The starting design is an antibody Fv that sits across a largely helical face of its target, a thiamine-binding protein domain-containing protein from the Terrabacteria group. All structures and binding outcomes here are computational estimates, and none has been measured.

Target sequence: MASTLISIQIIPKTKNGEDVIPYVDEAIKIIAESGVKYEVHPLETTMEGELEELFRIIARMNERMIAMGSKNVISQVKILFQPDGITMDDLTDKYK

Starting design: VH: EVQLVESGAEVKKPGSSVKVSCKASGYTFTNYIMHWVRQAPGQGLEWMGGIINQTGTTYYAQKFQGRVTITADESTSTAYMELSSLRSEDTAVYYCARREFAIGDINDVWGQGTTVTVSS VL: QSALTQPASVSGSLGQSVTISCTGTSSDVGGSLLVSWYQQHPGKAPNLMIFESKRPSGVSNRFSGSKSGNTASLTISGLQAEDEADYYCSSDSGLFNIVFGGGTKLTVL

Backbone model:
């Protein structure tokens, strides 16, 4: 059982006023290549995993935004850290 | 055990289409992206595109834009690649691949490859 | 499109070391993104040997990766006959820009 839920909204300052959506899609691709359980939502993406691993994914997402030409990146992050275990399903299944 | 099993070899005529399947097992399909890579005889590896299995968002190499369609079926844990308007240059082995770089160990899984031969 | 340049072939004797280079031809490709290395034996699917500078479990410690500027290097020490294969570098610099190098044939003498 995972110890951590992290939601992230990644906000790159794109070059030349480019649309942000392709940059956000690339950030989601990085999550999808990491193998964590995740859910994409309108304003953020929630990841489920271990604290250090999720921070590595966030670091990679930020580095990729810079590599694509962003001048800077703002990441808005919420962390639920529960060492005894937590899953997204534990929090949301009753509303599904 | 993580496995990717591709559909069998195909022989096609120029101008037709081919659809290759890639059935995944041993892992949670929707947590990953699926990539497609081809290799013509005696040639190097060429990335064709990929799909984020959870959202259906696709990425295509510019060379194949307009001719390739990649889809995923969560209910069967199967990804598909369809290449249309086939030419003799499309004769190649087509691989699906799942890449994993962040959780635990680095784990890269490839299908066995599907040979597609385009001849008139 | 961005490209990765590899030598077409390299050779080395049993027990020696060889280094295979992979150079980006565009500043966009050679930025902060790291290069992956794949080994491919004839008739087989590629096998990941190095991701960035890290080695997957099960890959011999004779294989190592490094990067300096726009050039990544795969070094194979203690060459064995089974190392004779094709080697590809790959990079991912963004959407629609996953690229493989042309490949390097390693011959073990």
């Amino acid at each position: 059982m995972a110890s951590t839920l992290i939601s992230i909204q990644i906000i790159p300052k794109t070059k030349n006023g480019e649309d942000v959506i392709p940059y956000v899609d690339e950030a989601i691709k990085i999550i999808a290549e990491s193998g964590v359980k995740y859910e994409v939502h309108p304003l953020e993406t929630t990841m489920e995993g271990e604290l250090e691993e999720l921070f590595r994914i966030i670091a990679r997402m930020n580095e990729r935004m810079i590599a694509m030409g962003s001048k800077n990146v703002i990441s808005q992050v919420k962390i639920l850290f529960q060492p005894d275990g937590i899953t997204m399903d534990d929090l949301t299944d009753k509303y599904k | 055990e993580v496995q990717l099993v591709e559909s069998g070899a195909e022989v096609k005529k120029p101008g037709s289409s081919v659809k290759v399947s890639c059935k995944a097992s041993g892992y949670t399909f929707t947590n990953y992206i699926m990539h497609w890579v081809r290799q013509a005889p005696g040639q190097g590896l060429e990335w064709m595109g990929g799909i984020i299995n959870q959202t259906g968002t696709t990425y295509y190499a510019q060379k194949f834009q307009g001719r390739v369609t990649i889809t995923a079926d969560e209910s069967t844990s199967t990804a598909y690649m369809e290449l249309s308007s086939l030419r003799s240059e499309d004769t190649a082995v087509y691989y699906c691949a799942r890449r994993e770089f962040a959780i635990g160990d680095i784990n890269d899984v490839w299908g066995q490859g599907t040979t597609v031969t385009v001849s008139s | 499109q961005s490209a990765l340049t590899q030598p077409a072939s390299v050779s080395g004797s049993l027990g020696q070391s060889v280094t295979i280079s992979c150079t980006g031809t565009s500043s966009d490709v050679g930025g902060s993104l790291l290069v992956s290395w794949y080994q491919q034996h004839p008739g087989k699917a590629p096998n990941l040997m190095i991701f960035e500078s890290k080695r997957p479990s099960g890959v011999s410690n004779r294989f190592s990766g490094s990067k300096s500027g726009n050039t990544a290097s795969l070094t194979i020490s203690g060459l064995q006959a089974e190392d004779e294969a094709d080697y590809y570098c790959s990079s991912d610099s963004g959407l629609f820009n996953i690229v493989f190098g042309g490949g390097t044939k390693l011959t073990v003498l």

Residues are numbered sequentially along each chain, not by an antibody scheme. The heavy chain covers the target helix running from Asp25 to Glu33, plus the loop and strand that follow. Heavy-chain His35 and Phe101 hold target Glu33, while heavy-chain Gln54 hydrogen-bonds to the backbone of target Tyr38 and Val40. Light-chain Asp92 forms salt bridges with target Lys29 and Arg64. Each step makes substitutions in the best design so far, called the template.

## Step 1: heavy-chain F101Y / light-chain S93G

Heavy-chain Phe101, in CDR-H3, shares a backbone hydrogen bond with target Glu33 and rests against Glu33 and Arg60. Light-chain Ser93, in CDR-L3, makes no consistent contact. Against the template, the variant loses heavily on predicted affinity. It has no reliable modelled placement, so contacts cannot show whether the added hydroxyl or the more flexible glycine is responsible.

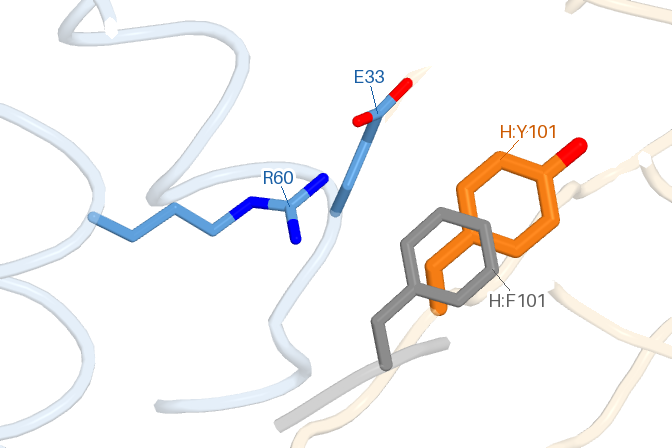
Heavy-chain F101Y, with the old side chain in gray, the new one in orange, and target Glu33 and Arg60 in blue. These views use one predicted model apiece and draw its polar contacts as dashes; a bond that most other predictions lack is treated as absent in the text.

## Step 2: light-chain F51Y/D92E

Light-chain Phe51, a framework residue, grazes target Arg60. Light-chain Asp92 pairs with target Lys29 and Arg64, close to the acidic Glu26 and Glu33. The predicted affinity conferred by F51Y/D92E trails the template's by a wide margin. No clear binding mode emerges. Glutamate keeps the charge but reaches farther, which may suit such a tight mix of charges poorly.

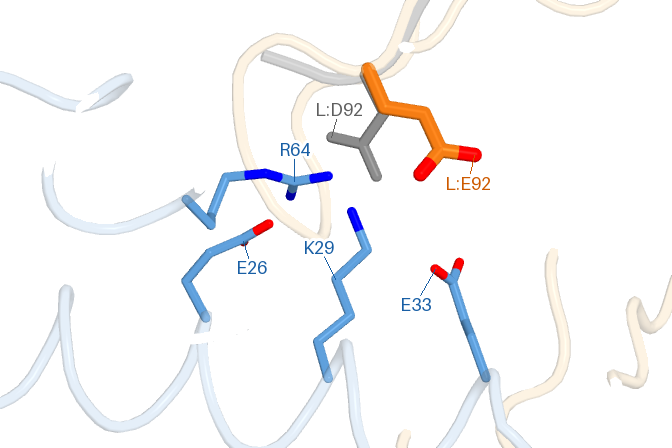
Light-chain D92E, overlaid on the template's pose, with target Glu26, Lys29, Glu33 and Arg64.

## Step 3: heavy-chain I33V/I103L

Heavy-chain Ile33, in CDR-H1, lies against target Lys29, Ala32 and Glu33. Heavy-chain Ile103, in CDR-H3, just reaches target Glu53. Predicted affinity rises, and this variant becomes the template.

The smaller valine keeps target Ala32 and Glu33 but releases Lys29, while the leucine settles against Glu53 and Arg56. Heavy-chain Tyr59 draws back from target Asp25. Closer CDR-H3 packing may outweigh those losses, although either substitution could be behind the gain.

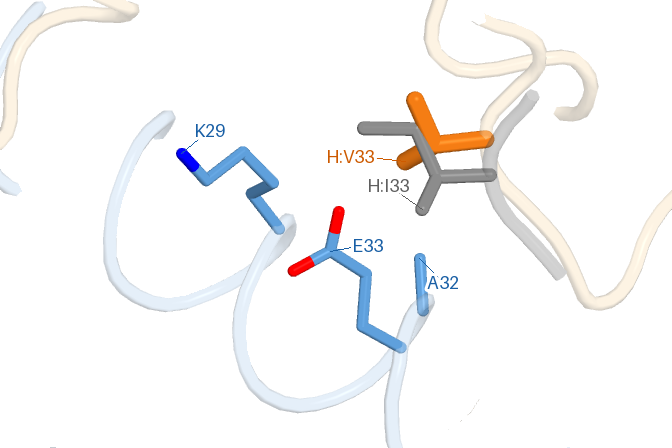
Heavy-chain I33V beside target Lys29, Ala32 and Glu33.

## Step 4: light-chain F51Y/L95S

Light-chain Phe51 now leans on target Arg60, and light-chain Leu95, in CDR-L3, meets target Pro22 and Met68. Compared with the template, the computed binding outcome is a large loss. The variant's position is uncertain. Small, polar serine would probably cover this nonpolar patch badly, but F51Y, present in step 2 as well, could also contribute.

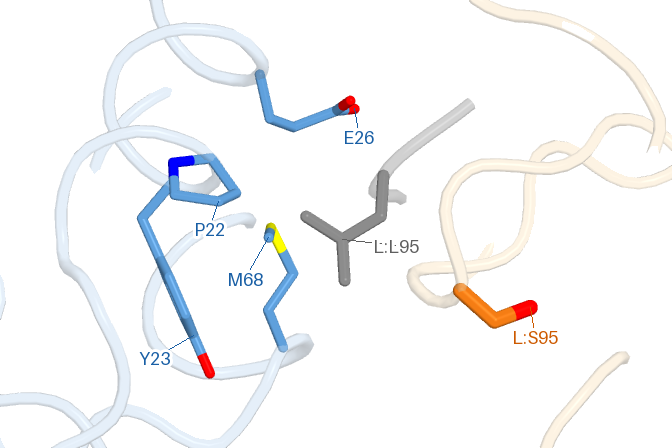
Light-chain L95S, overlaid on the template's pose, with target Pro22, Tyr23, Glu26 and Met68.

## Step 5: light-chain D92E/S93I

In this template, light-chain Asp92 bridges to target Lys29 near Glu26 and Glu33, and light-chain Ser93 brushes target Met68. The affinity prediction is a steep decline from the template. There is no dependable structure to inspect. A second loss involving D92E suggests that the acid's length matters, though the bulky isoleucine could also disturb the loop.

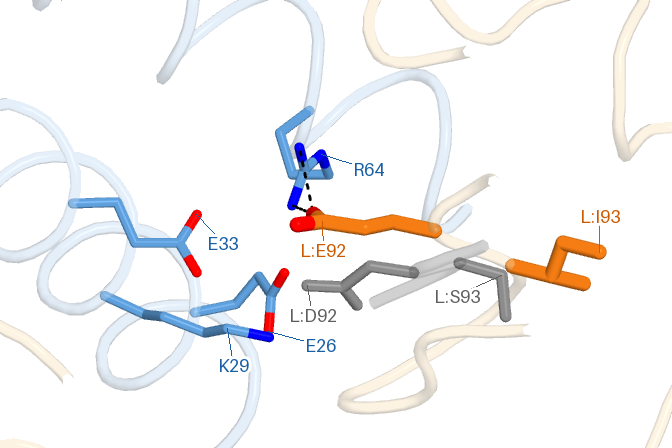
Light-chain D92E/S93I with target Glu26, Lys29, Glu33 and Arg64.

## Step 6: light-chain G94A/L95I

Light-chain Gly94 skims target Glu26, Arg64 and Met68, while its neighbor Leu95 sits on target Pro22 and Met68. The modelled interaction suffers badly.

The alanine only grazes target Arg64, and the isoleucine finds no lasting contact. Target Arg60 also loses its packing with light-chain Phe51 and its salt bridge to light-chain Glu52. Replacing glycine and adding a branch near the backbone both restrict a loop, which may pull CDR-L3 out of position.

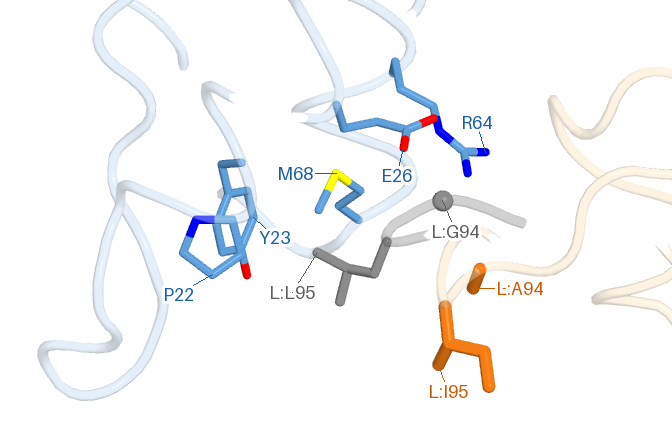
Light-chain G94A/L95I with target Pro22, Tyr23, Glu26, Arg64 and Met68.

## Step 7: heavy-chain R99F/L103I

Heavy-chain Arg99, in CDR-H3, lightly touches target Glu33. Heavy-chain Leu103, which reverts to isoleucine here, rests on target Glu53 and Arg56. The variant wins on predicted affinity and takes over as the template.

The phenylalanine also hardly meets target Glu33, and the isoleucine keeps only Arg56, so local contacts do not explain the gain. Elsewhere, light-chain Ser32 and Leu34 engage target Arg64, with the serine also meeting target Ala67. Light-chain Asp92 moves away from the like charge of target Glu33, and the light chain gives up its contacts with target Arg60. The Fv may simply be seated more favorably.

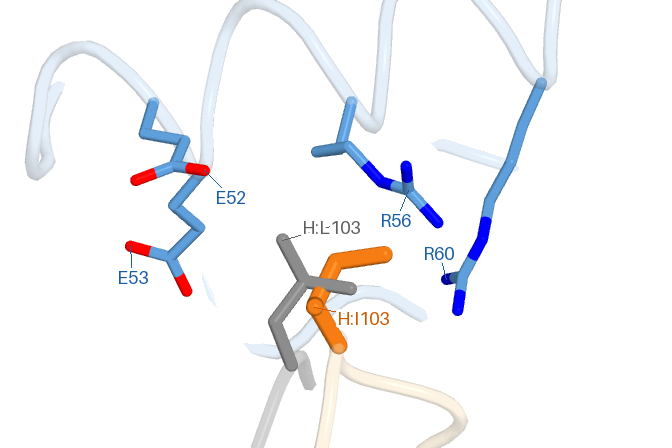
Heavy-chain L103I with target Glu52, Glu53, Arg56 and Arg60.

## Step 8: heavy-chain V33Y/F101Y

Heavy-chain Val33 and Phe101 both press against target Glu33, and the phenylalanine's backbone hydrogen-bonds to target Glu33 and Arg60. The affinity expected from V33Y/F101Y falls far short of the template's.

Heavy-chain Tyr33 adds contacts with target Lys29 and Ala32, but heavy-chain Tyr101 lacks the bond to target Arg60. Heavy-chain Ile103 leaves target Arg56, and light-chain Ser32 leaves target Arg64 and Ala67. The added bulk may tip the Fv toward one helix at the other's expense.

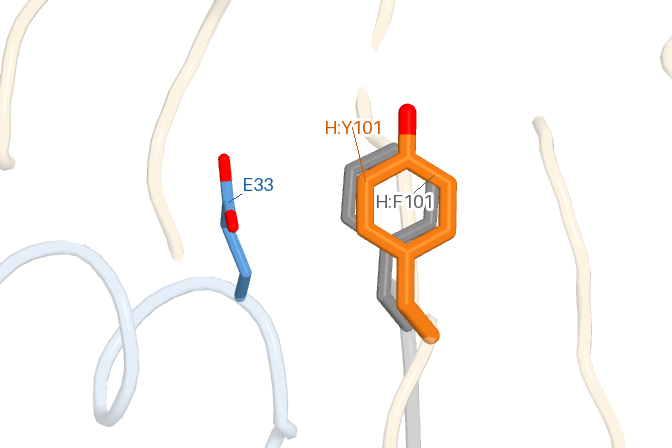
Heavy-chain F101Y next to target Glu33.

## Step 9: heavy-chain Y32V / light-chain L95Y

Heavy-chain Tyr32, in CDR-H1, covers target Gly35, and light-chain Leu95 nestles among target Pro22, Tyr23 and Met68. Relative to the template, computed affinity falls sharply.

The valine merely brushes target Ala32, and the new tyrosine retains only Met68. Light-chain hydrogen bonds to target Arg64 disappear too. Valine may be too short to cover the target loop, and tyrosine too large for the leucine's niche.

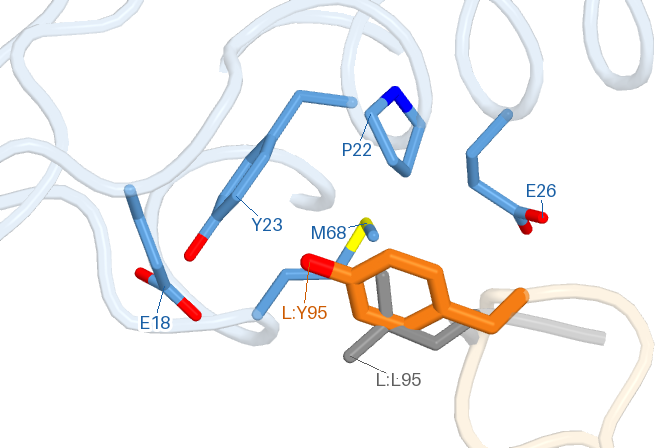
Light-chain L95Y with target Glu18, Pro22, Tyr23, Glu26 and Met68.

## Step 10: heavy-chain V33A / light-chain L95Q

Heavy-chain Val33 contacts target Glu33, while light-chain Leu95 occupies the patch formed by target Pro22, Tyr23 and Met68. The predicted binding outcome is a loss against the template.

The alanine is left with a faint touch on target Ala32, and the glutamine with one on Met68. CDR-L1 also lets go of target Arg64 and Ala67. Both substitutions remove nonpolar surface, which probably loosens the fit.

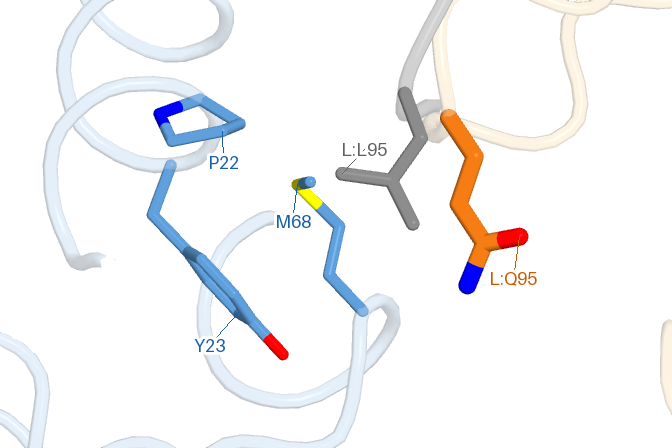
Light-chain L95Q with target Pro22, Tyr23 and Met68.

## Step 11: heavy-chain N31S / light-chain G94A

Heavy-chain Asn31, in CDR-H1, lies along target Lys37, and light-chain Gly94 passes close to target Glu26, Arg64 and Met68. Modelled affinity shows a large decline from the template. The complex is too uncertain to interpret, but this result and step 6 both fit the idea that CDR-L3 needs glycine's freedom here. The shorter serine may cost packing as well.

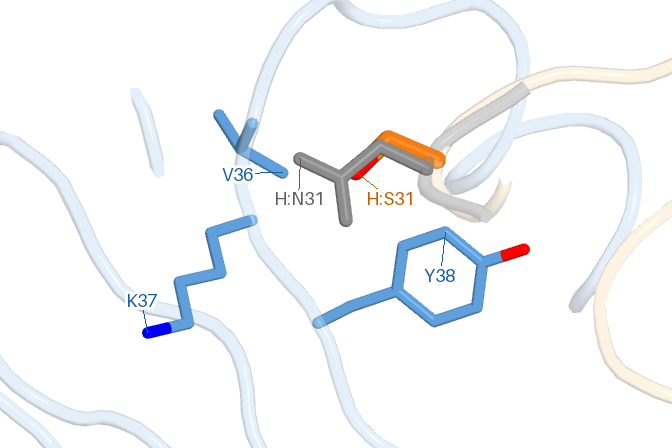
Heavy-chain N31S, overlaid on the template's pose, with target Val36, Lys37 and Tyr38.

## Step 12: heavy-chain Q54I / light-chain L95Y

Heavy-chain Gln54, in CDR-H2, hydrogen-bonds to the backbone of target Tyr38 and Val40. Light-chain Leu95 contacts target Pro22, Tyr23 and Met68. The predicted interaction suffers greatly, and no convincing arrangement appears. Isoleucine's side chain cannot hydrogen-bond to the strand, a plausible cost, though L95Y also accompanies the loss in step 9.

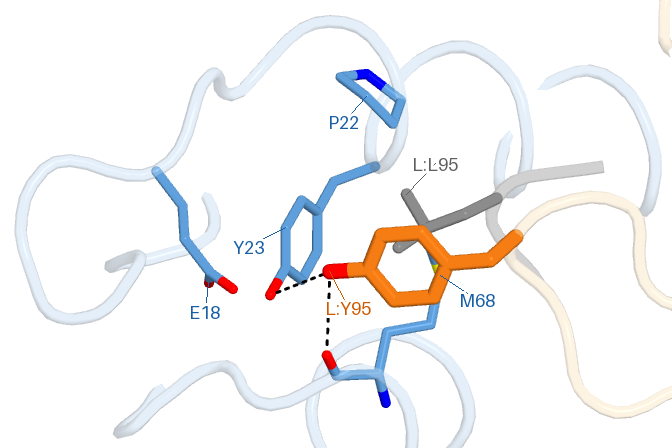
Light-chain L95Y with target Glu18, Pro22, Tyr23 and Met68.

## Step 13: heavy-chain E100R / light-chain S32L

Heavy-chain Glu100, in CDR-H3, rests on target Gly35. Light-chain Ser32, in CDR-L1, touches target Ala67 and bonds through its backbone to target Arg64. Against the template, the variant loses a great deal of predicted affinity. Its placement is unresolved, so the cause stays open: the charge reversal might upset CDR-H3, or leucine might crowd the serine's spot.

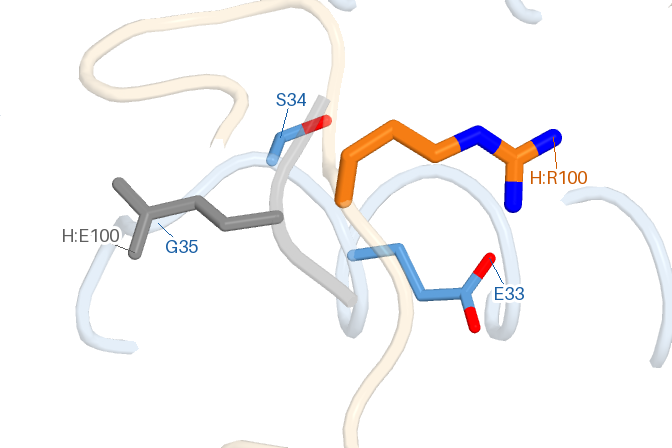
Heavy-chain E100R, overlaid on the template's pose, with target Glu33, Ser34 and Gly35.

## Step 14: light-chain L34V/F96I

Light-chain Leu34, in CDR-L1, leans on target Arg64. Light-chain Phe96, in CDR-L3, skirts target Pro22, Asp25, Glu26 and Lys29. The computed affinity of L34V/F96I trails that of the template.

The valine scarcely reaches target Arg64, and the isoleucine has no stable partner. That arginine also loses its hydrogen bonds and salt bridge to the light chain. The larger side chains may help hold this polar network in place.

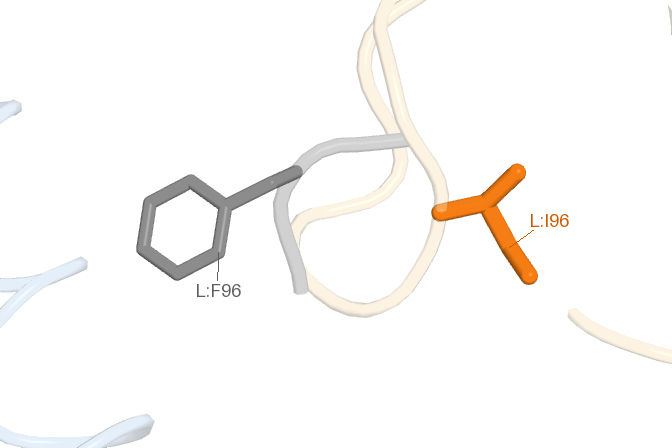
Light-chain F96I, with the template overlaid on the variant's pose and no target residue near enough to draw.

## Step 15: heavy-chain Y59A / light-chain D92G

Heavy-chain Tyr59, in CDR-H2, has marginal contact with target Asp25, while light-chain Asp92 forms salt bridges with target Lys29 and Arg64. Next to the template, the expected binding outcome is a severe loss. No trustworthy pose results. Glycine cannot make those salt bridges, which is a likely cause, though removing the tyrosine ring may matter too.

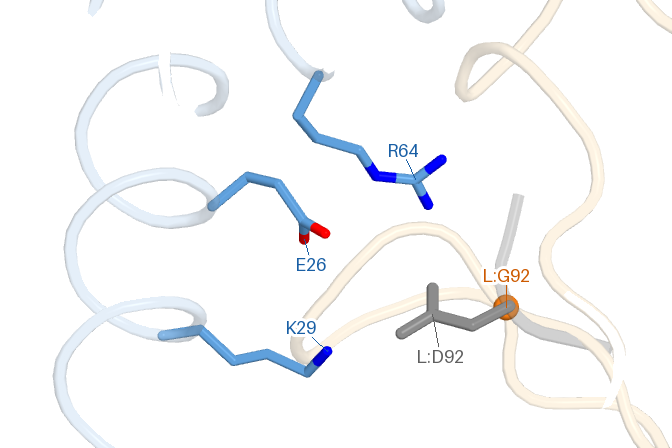
Light-chain D92G, overlaid on the template's pose, with target Glu26, Lys29 and Arg64.

## Step 16: heavy-chain I103P / light-chain S93G

Heavy-chain Ile103 lies against target Arg56, and light-chain Ser93 grazes target Arg64 and Met68. The affinity prediction is an improvement over the template, and both substitutions are kept.

The proline holds target Arg56 and adds Ile57, while the glycine remains as peripheral as the serine. Proline may stiffen CDR-H3 in a useful shape, although neither substitution is tested alone. Since S93G is tolerated here, F101Y looks the likelier cause of the loss in step 1.

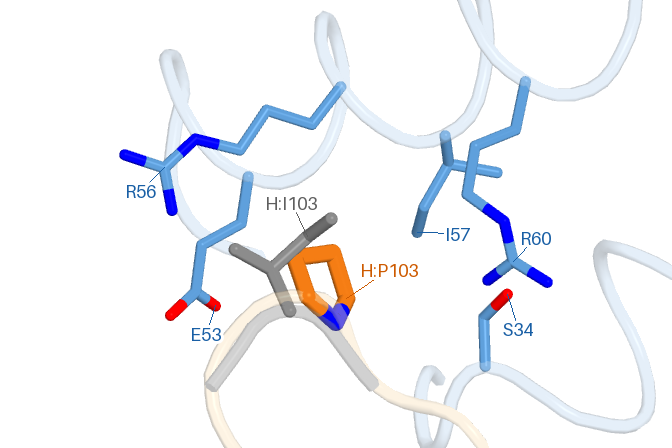
Heavy-chain I103P with target Ser34, Glu53, Arg56, Ile57 and Arg60.

## The resulting design

The step 16 variant ranks best overall, with predicted binding far better than the start's. It carries heavy-chain I33V/R99F/I103P and light-chain S93G, and its interface is modelled with confidence.

Final design: VH: EVQLVESGAEVKKPGSSVKVSCKASGYTFTNYVMHWVRQAPGQGLEWMGGIINQTGTTYYAQKFQGRVTITADESTSTAYMELSSLRSEDTAVYYCARFEFAPGDINDVWGQGTTVTVSS VL: QSALTQPASVSGSLGQSVTISCTGTSSDVGGSLLVSWYQQHPGKAPNLMIFESKRPSGVSNRFSGSKSGNTASLTISGLQAEDEADYYCSSDGGLFNIVFGGGTKLTVL

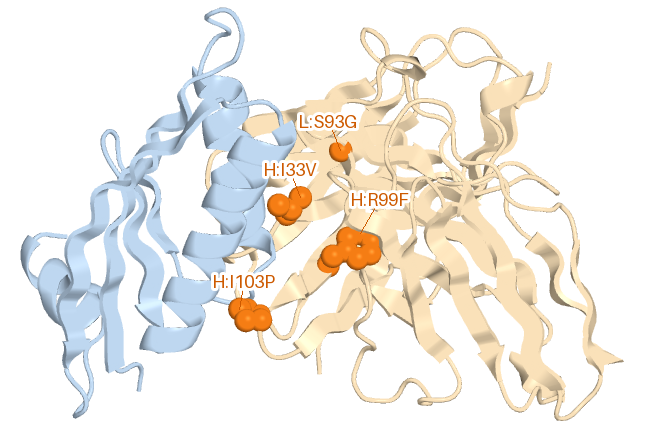
The final complex, with the target in pale blue, the binder in pale orange, and side chains that differ from the start as orange spheres.

## What this target wants

On the light chain, the predictions favor a short acid at position 92, between target Lys29 and Arg64, and leucine at 95, against target Pro22 and Met68. Every variant that replaces either ranks lower. They also favor keeping light-chain Gly94 and Phe96, along with Ser32 and Leu34, which support target Arg64.

On the heavy chain, the favored design surrounds target Glu33 with a compact valine at 33, a hydrogen-bonding histidine at 35 and phenylalanine at 101. Heavy-chain Tyr32 covers the target loop, Gln54 bonds to the strand's backbone, and Pro103 meets target Arg56 and Ile57. The uncharged heavy-chain Phe99 may help indirectly.

Because substitutions come in pairs, these individual preferences are inferences. With that caution, the predictions argue against tyrosine at heavy-chain 101 or light-chain 51, against lengthening or removing the acid at light-chain 92, and against bulk that gains contacts on one target helix while surrendering them on the other.